# A Nanobody on a DUF1569 Domain: Case Study in Molecular Recognition

The target is a DUF1569 domain-containing protein from Bacteroidota, and the binder is a nanobody; both chains are numbered sequentially.

Target sequence: MESLFDPKGTQDIIERINKLQPTALSQWGKMTVGQMLEHCQGPLKVAFGEIQIKRGLMGLLFGKMAKKTLVSRRPFDHNLPTTKEFIVKHEPEFEKAKAELINSIARFSKGPSTIKNLKHPFFGHMTEKEWDTAQWKHLDHHLRQFGV

Starting nanobody: EVQLLESGGGLVQAGDSLRLSCAASGRTSSILAMGWFRQAPGKEREFVAAINLIDGGTYYADSVKGRFTISRDNAKNTVYLQMNSLKPEDTAIYYCAALVETVGLGTPDDDGFHYWGQGTQVTVSS

Here is the predicted structure of the unmutated complex.
Amino acid sequence: MESLFDPKGTQDIIERINKLQPTALSQWGKMTVGQMLEHCQGPLKVAFGEIQIKRGLMGLLFGKMAKKTLVSRRPFDHNLPTTKEFIVKHEPEFEKAKAELINSIARFSKGPSTIKNLKHPFFGHMTEKEWDTAQWKHLDHHLRQFGV
Amino acid sequence: EVQLLESGGGLVQAGDSLRLSCAASGRTSSILAMGWFRQAPGKEREFVAAINLIDGGTYYADSVKGRFTISRDNAKNTVYLQMNSLKPEDTAIYYCAALVETVGLGTPDDDGFHYWGQGTQVTVSS
């Protein structure tokens, strides 16, 4: 259920995305629904190797601890920061952003082989399960942000 | 949404001690680690010390190991940098920094930390 490598989990996430309307308002934060739909593509593109994340020296010191909070069962707090590579400053076209996100989710759901490199530049080694948990948790967070 | 305020800088003589403080405010429950960096004139900002606020682990640059100690208060809202046996080479603006939880799979910017203070000047004269 809480997995993008499970067809039921993927179906549930896509059904929630399909409930979004172009006029949906966030329950916290400042993103529009279109910006959220594009924003959510970033972490999937990292898994595919399509976005390069800058390597940080502090990953060696704190990456393992930060990974534990990332993949924990606890939902993310509201208004936590994200990397600048995921910030969307323009206004995406809703239907295009939605279709692109659904396509990216469908690609990731084909399985762990879609992950180009299990080692994350900051968080270090992540298992296939940890990658799956992080992706699902991120999507769940932003869908809740928009009431779905 | 985290603000950091440094204090304790000043002018001292070589061999003296100074203690810097960094008070965190705002959404402090999300802070995972805090640390100190410094920037001397004409040089890049460099790591000095950091503390893991979850397990208490401490980390030091080789240049300050044995002379500087990072610590925290019981509430984990304030960290300190005790600087002993100061040298002219320690002269710099000292910046407090905080690493917080993030949403998604990105990395922090700016030397691996999310929030930065304004800095406090430490000057060590011969």

Every structure and every binding outcome described here is computed from modelled complexes of the two proteins, not measured.

## CDR3 and its neighbour CDR1

The first round changes two CDR3 residues of the binder, Val103Ile/Pro108Val. Compared with the starting design, the pair is predicted to reduce affinity for the target by a large margin. In the starting model, Val103 lies against the target's Phe76, Leu80, His138, His141 and His142 and pairs backbone to backbone with Pro81, while Pro108 rests on Phe122. The variant yields no pose reliable enough to show what replaces these contacts. Both mutations swap one hydrophobic residue for another, so the known contacts do not explain the loss, nor can it be assigned to either one. The starting design remains the incumbent.

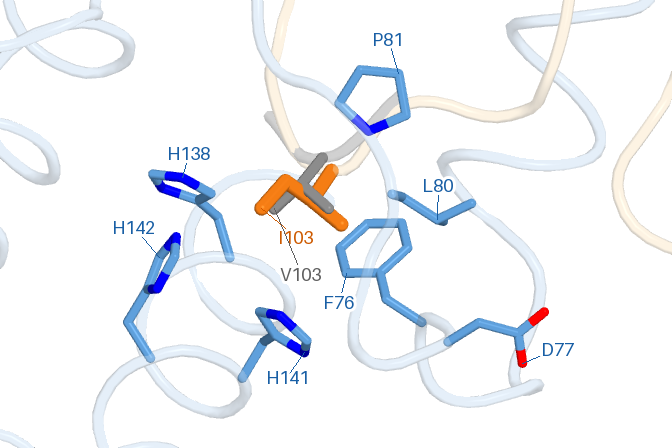
Val103Ile in CDR3, with the old side chain in gray, the new one in orange and target residues including Phe76, Leu80, Pro81 and His138 in blue. Here and below, any dashes link polar atoms that lie close in one sampled model; some don't hold up in repeat predictions, and the text doesn't count them.

The next round pairs a CDR1 mutation with one in CDR3: Ser30Thr/Thr107Ser. This variant behaves as an improved binder in the predictions, by a plain margin, and becomes the incumbent. Ser30 only grazes the target's Leu80, whereas Thr30 settles against both Asp77 and Leu80. At 107, serine gives up threonine's contact with Ile53 but keeps Phe122 and the backbone hydrogen bond to Thr83. Nearby, Thr102 gains Phe123, while Val103 loses His141 and its backbone pairing with Pro81. The extra methyl group at position 30 may contribute, but the two mutations are not separated.

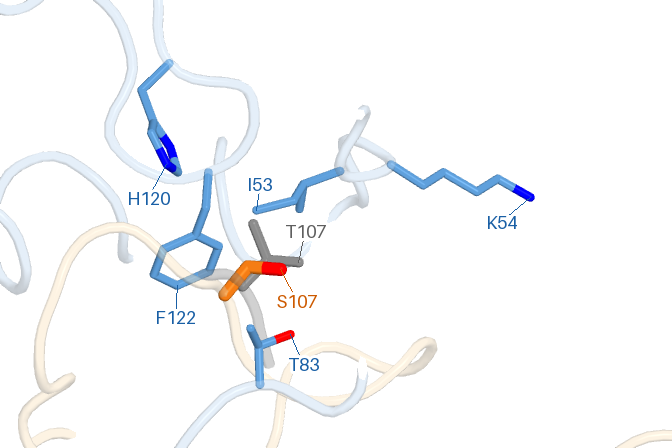
Thr107Ser in CDR3, shown with target residues Ile53, Lys54, Thr83, His120 and Phe122.

## CDR2 and the helical surface around Phe62

In CDR2, the round tests Asn52Ile. What it does to predicted binding is weaken it severely, so the incumbent stays. Asn52 sits against Phe62 and Met65, two hydrophobic residues on a target helix. Isoleucine might seem a natural partner for them, yet its model gives no dependable placement. The contacts leave the result unexplained; they show only that a hydrophobic neighbourhood does not guarantee a welcome for a hydrophobic replacement.

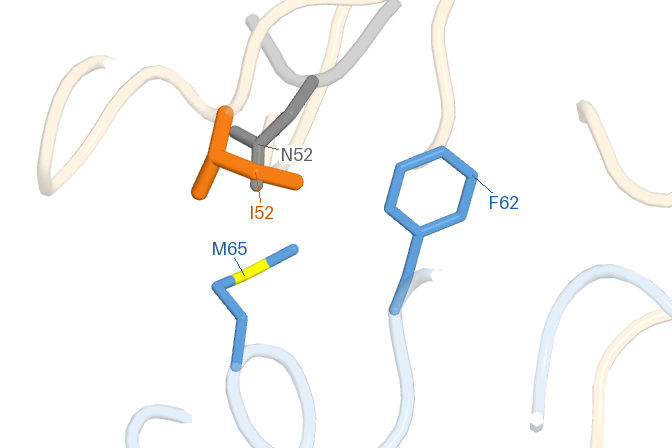
Asn52Ile in CDR2, shown with target residues Phe62 and Met65.

Two CDR3 positions change together in Leu99Asn/Ser107Thr. Compared with the incumbent, the variant is predicted to reduce affinity for the target, and it is set aside. Leu99 touches Phe62 and Phe122; Asn99 retains only Phe62. Thr107 has no lasting contact, losing both Phe122 and the backbone hydrogen bond to Thr83. A polar asparagine is probably a poorer match for these aromatic residues than leucine. Still, the binder adopts a different pose, and the round does not isolate either mutation.

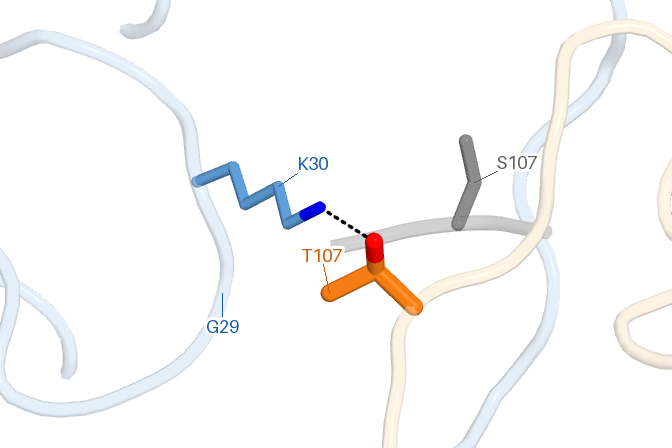
Ser107Thr, with the old binder laid onto the new pose and target residues Gly29 and Lys30 drawn.

Back in CDR2, the mutation is Ile54Met. The variant behaves as a binder equivalent to the incumbent in the predictions, and the incumbent is kept. Both side chains lie against the target's Met65. They are similar in size and both hydrophobic, which probably explains why the exchange makes so little difference.

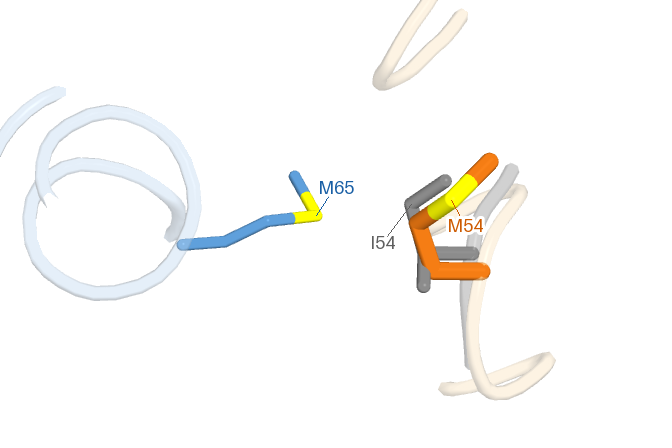
Ile54Met in CDR2, shown with target residue Met65.

Another paired round joins CDR2 to CDR3 with Tyr59Trp/Pro108Lys. What this does to predicted binding is weaken it greatly, and the incumbent stands. Tyr59 covers Leu61 and Phe62, while Pro108 lies on Phe122. Neither replacement has a trustworthy modelled position. A charged lysine may suit the hydrophobic Phe122 less well than proline, but the bulkier Trp59 could equally be responsible.

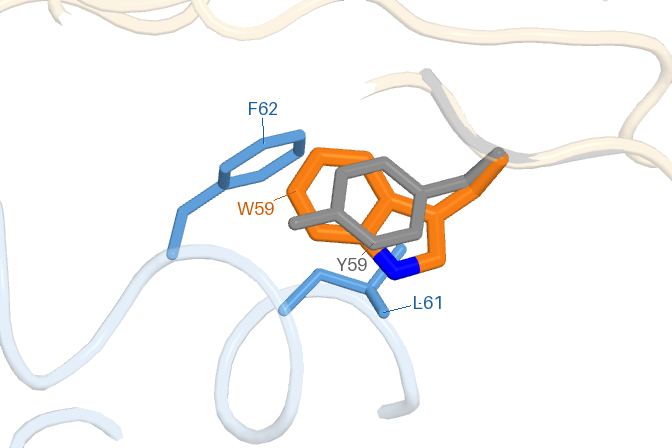
Tyr59Trp in CDR2, with the variant laid onto the earlier design's pose beside target residues Leu61 and Phe62.

The same helical surface meets CDR1 in the round Ala33Pro/Gly112Asn, whose second mutation is in CDR3. Compared with the incumbent, the pair is predicted to preserve affinity for the target, so it is not carried forward. Ala33 touches Phe62; Pro33 reaches Met65 as well. Gly112 merely brushes Met58, and Asn112 has no stable contact. The pose shifts: Leu32 exchanges Met65 for Thr69, framework Phe47 exchanges Met58 for Leu61, Phe37 gains Phe62, and Thr30 loses Asp77. These gains and losses may roughly cancel.

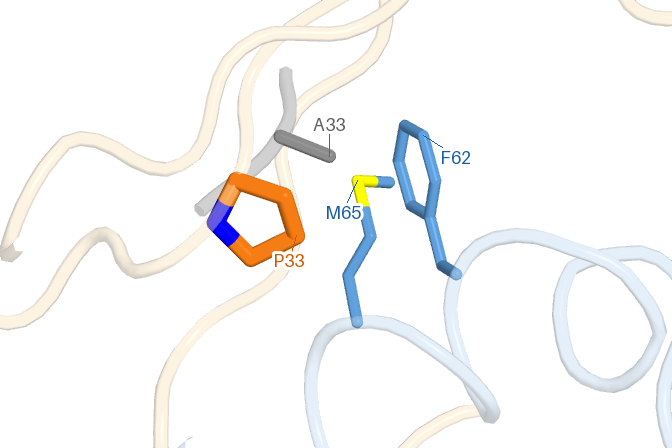
Ala33Pro in CDR1, shown with target residues Phe62 and Met65.

## The CDR3 loop among aromatic and histidine residues

Near the end of CDR3, the mutation is Phe113Met. The variant behaves as an improved binder in the predictions, plainly so, and becomes the incumbent. Both Phe113 and Met113 rest on the target's Met58, so the listed contacts do not account for the gain. Methionine keeps the position hydrophobic while replacing a rigid ring with a flexible chain, which may help it settle there.

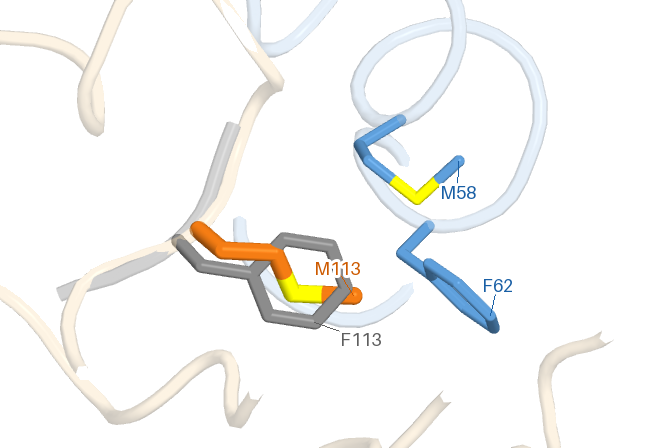
Phe113Met in CDR3, shown with target residues Met58 and Phe62.

Further back in the loop comes Gly104Asn. What it does to predicted binding is weaken it, and the incumbent remains. Gly104 lightly touches Pro43, Leu70, Phe76, Phe123 and His138. Asn104 has firmer contacts with Pro43, Phe86 and His138, plus a hydrogen bond to Thr82, and neighbouring Leu105 gains Leu70. More contact therefore accompanies a worse prediction. One possible reason is that a side chain costs more in this crowded spot than its new contacts repay.

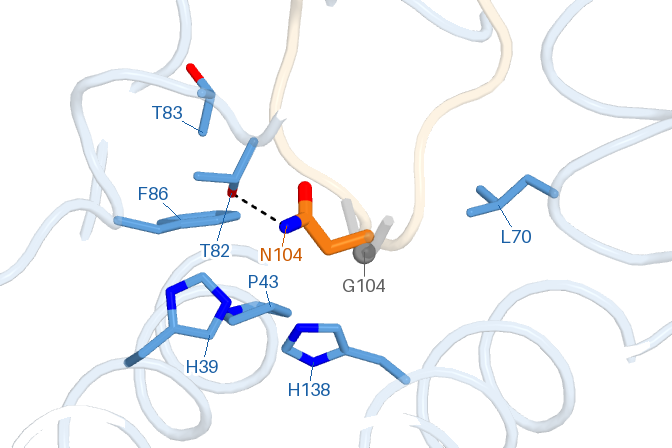
Gly104Asn in CDR3, shown with target residues including Pro43, Thr82, Phe86 and His138.

Two adjacent CDR3 residues change in Thr102Val/Val103Ile. Compared with the incumbent, the pair is predicted to enhance affinity for the target by a plain margin, and it is carried forward. Thr102 just skims Leu70, Phe76, Pro81 and Phe123, whereas Val102 lies firmly against Phe122 and Phe123. Ile103 keeps Val103's contacts with Phe76 and Leu80 and adds His138 and His141. The greater hydrophobic surface probably suits these neighbours, although credit cannot be divided between the mutations. Val103Ile also appeared in the opening round beside Pro108Val; its presence here shows that Ile103 can be accommodated in this newer context.

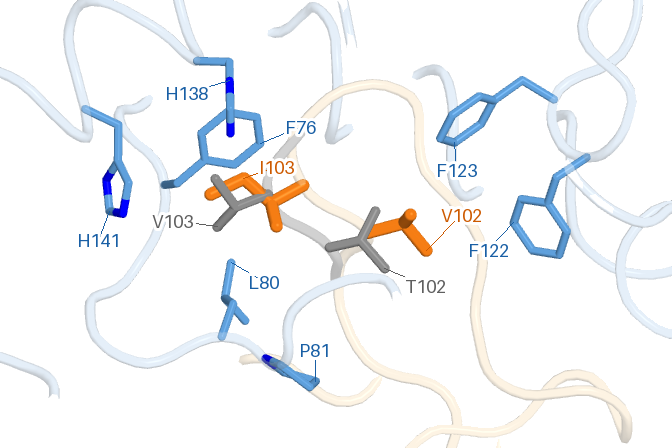
Val103Ile and Thr102Val in CDR3, shown with target residues including Phe76, Leu80, Phe122, Phe123 and His138.

Position 104 returns with Gly104Arg. The variant behaves as a severely compromised binder in the predictions, leaving the incumbent in place. Glycine grazes Pro43, Leu70, Phe76, Phe86 and His138, but no reliable pose shows where arginine goes. Its size and charge are both likely liabilities in this largely hydrophobic setting, and the size argument also fits the weaker prediction for Asn104.

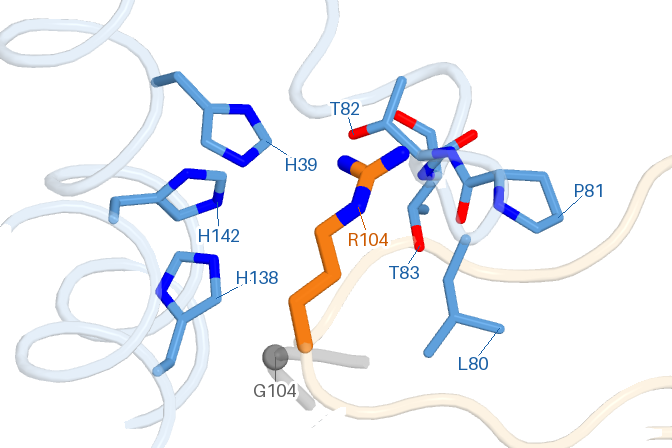
Gly104Arg in CDR3, with the variant laid onto the earlier design's pose beside target residues including Leu80, Thr82, Thr83 and His138.

## CDR1 and the supporting stretch of CDR3

CDR1 and CDR3 change together again in Thr30Phe/Ser107Asp. What the pair does to predicted binding is weaken it drastically; the incumbent is retained. Phe30 touches the same Asp77 and Leu80 as Thr30. Asp107 keeps Phe122 and the backbone hydrogen bond to Thr83, and adds Ile53. Elsewhere, Leu105 gains Phe123 while Val102 loses Phe122. Aspartate's negative charge may be unfavourable beside Ile53 and Phe122, but Phe30 cannot be cleared of blame.

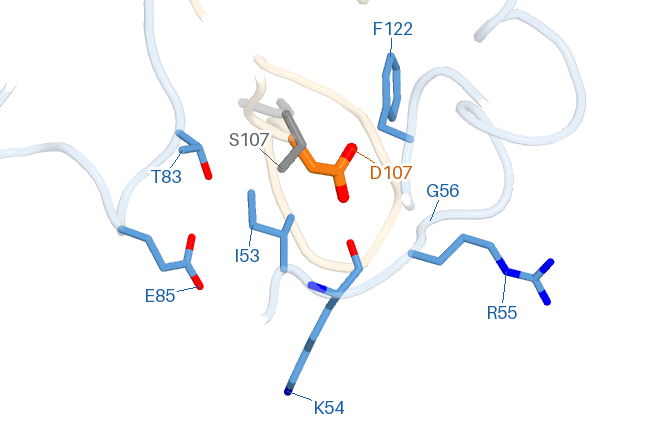
Ser107Asp in CDR3, shown with target residues including Ile53, Thr83, Glu85 and Phe122.

One residue earlier, the mutation is Gly106Glu. Compared with the incumbent, it is predicted to reduce affinity for the target by a large margin, and it is not adopted. Gly106 only skirts Ile53, Thr83, Phe86, His120, Phe122 and Phe123. Glu106 contacts Thr82, Thr83 and Phe86, and its side chain hydrogen-bonds to the backbone of Thr83. Meanwhile, Arg27 trades its salt bridge with Asp77 for a hydrogen bond to the backbone of His78, Glu101 loses Thr69 and comes near the like-charged Asp77, and Val102 loses Phe122, though Leu105 gains Phe123. A large, charged residue probably disturbs more here than its new hydrogen bond repays.

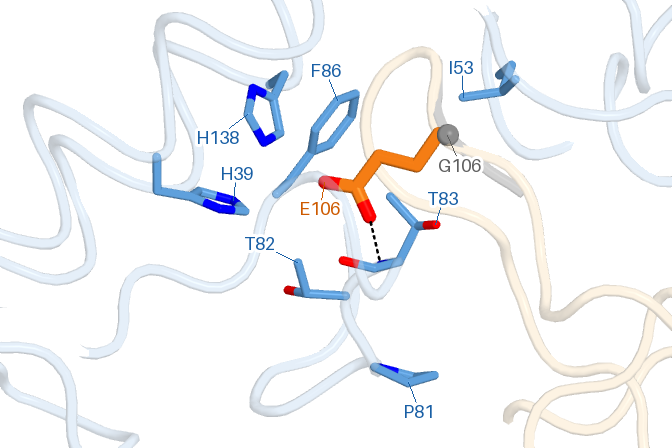
Gly106Glu in CDR3, shown with target residues including Ile53, Thr82, Thr83 and Phe86.

The round Thr30Ser/Ile103Leu revisits two altered positions. The variant behaves as a binder equivalent to the incumbent in the predictions, so the incumbent keeps its place. Ser30 barely meets Asp77 and Leu80, while Leu103 preserves all four of Ile103's contacts: Phe76, Leu80, His138 and His141. Leucine and isoleucine are equally hydrophobic in broad terms and alike in size, which may explain the tolerance at 103.

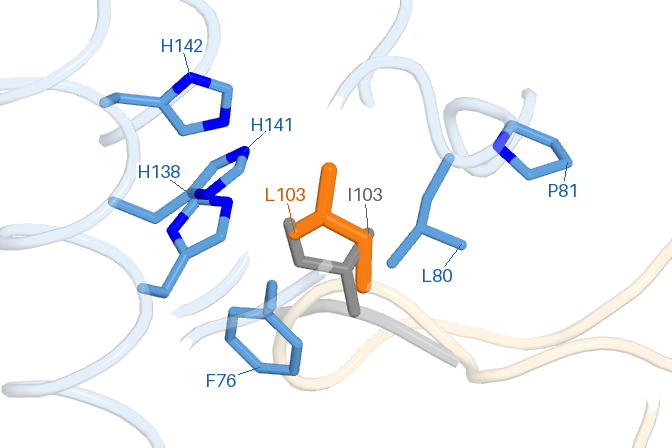
Ile103Leu in CDR3, shown with target residues including Phe76, Leu80, Pro81, His138 and His141.

At the deeply engaged position 105, the mutation is Leu105Tyr. What it does to predicted binding is weaken it severely, and the incumbent is unchanged. Leu105 touches Pro43, His120, Met126, Trp131, Ala134 and Gln135, with a backbone hydrogen bond to His120. Tyr105 keeps that bond and Pro43, Ala134 and Gln135, but loses the packing against His120, Met126 and Trp131. It gains Leu70 and Phe123, while Val102 loses Phe122. The larger, more polar tyrosine probably fits this site less well.

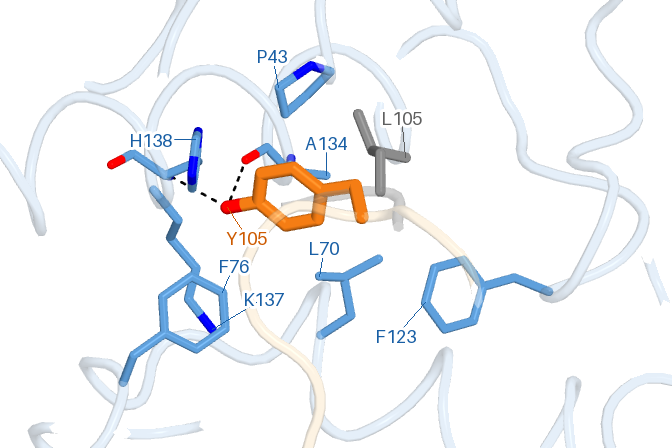
Leu105Tyr in CDR3, shown with target residues including Pro43, Leu70, Phe123 and Ala134.

## What this target wants from a binder

The overall best design carries Ser30Thr, Thr102Val, Val103Ile, Thr107Ser and Phe113Met. It is predicted to bind far better than the starting design, with moderate confidence in its modelled interface.

Final nanobody: EVQLLESGGGLVQAGDSLRLSCAASGRTSTILAMGWFRQAPGKEREFVAAINLIDGGTYYADSVKGRFTISRDNAKNTVYLQMNSLKPEDTAIYYCAALVEVIGLGSPDDDGMHYWGQGTQVTVSS

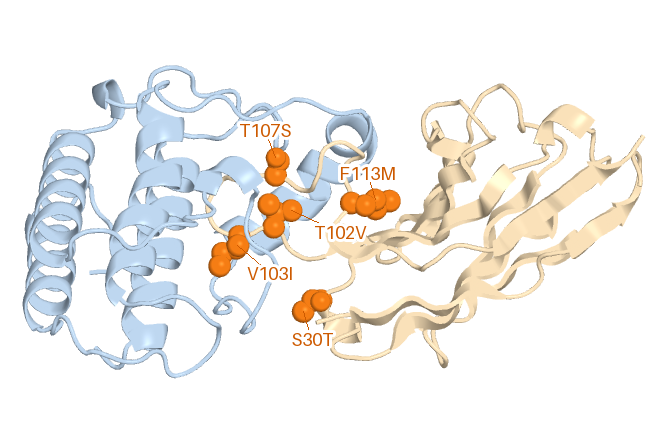
The whole final complex, with the target in pale blue, the binder in pale orange and the side chains that differ from the start as orange spheres.

The predictions favor a hydrophobic CDR3 centred on Leu105, which reaches Pro43, Met126, Trp131 and Ala134. Leucine is preferred to tyrosine there. Beside it, valine at 102 and isoleucine at 103 form a favorable pair against Phe122, Phe123, Phe76, Leu80 and the histidines; leucine at 103 also appears acceptable. Leu99 is worth keeping near Phe62 and Phe122, though its replacement was tested only alongside another mutation.

Glycine is the safest choice at 104 and 106. Larger side chains fare worse at both, even when they gain contacts. At 107, small, uncharged serine belongs to the best design, but every test there was paired, so its own contribution remains uncertain. The same caution applies to retaining Pro108.

On the helical surface, the predictions favor Asn52 over isoleucine, while position 54 accepts isoleucine or methionine against Met65. Tyr59 is a sensible residue to retain beside Leu61 and Phe62, without proof that tryptophan alone is harmful. Methionine is favored over phenylalanine at 113, although it has no steady contact in the final model. At 30, threonine and serine both seem workable; phenylalanine remains doubtful.

Charge is best placed where the target offers a partner: in the final model, Arg27 pairs with Asp77, Glu101 with Arg74 and Asp110 with Lys84. Among the hydrophobic residues facing the middle of CDR3, the predictions favor avoiding added charge and bulk.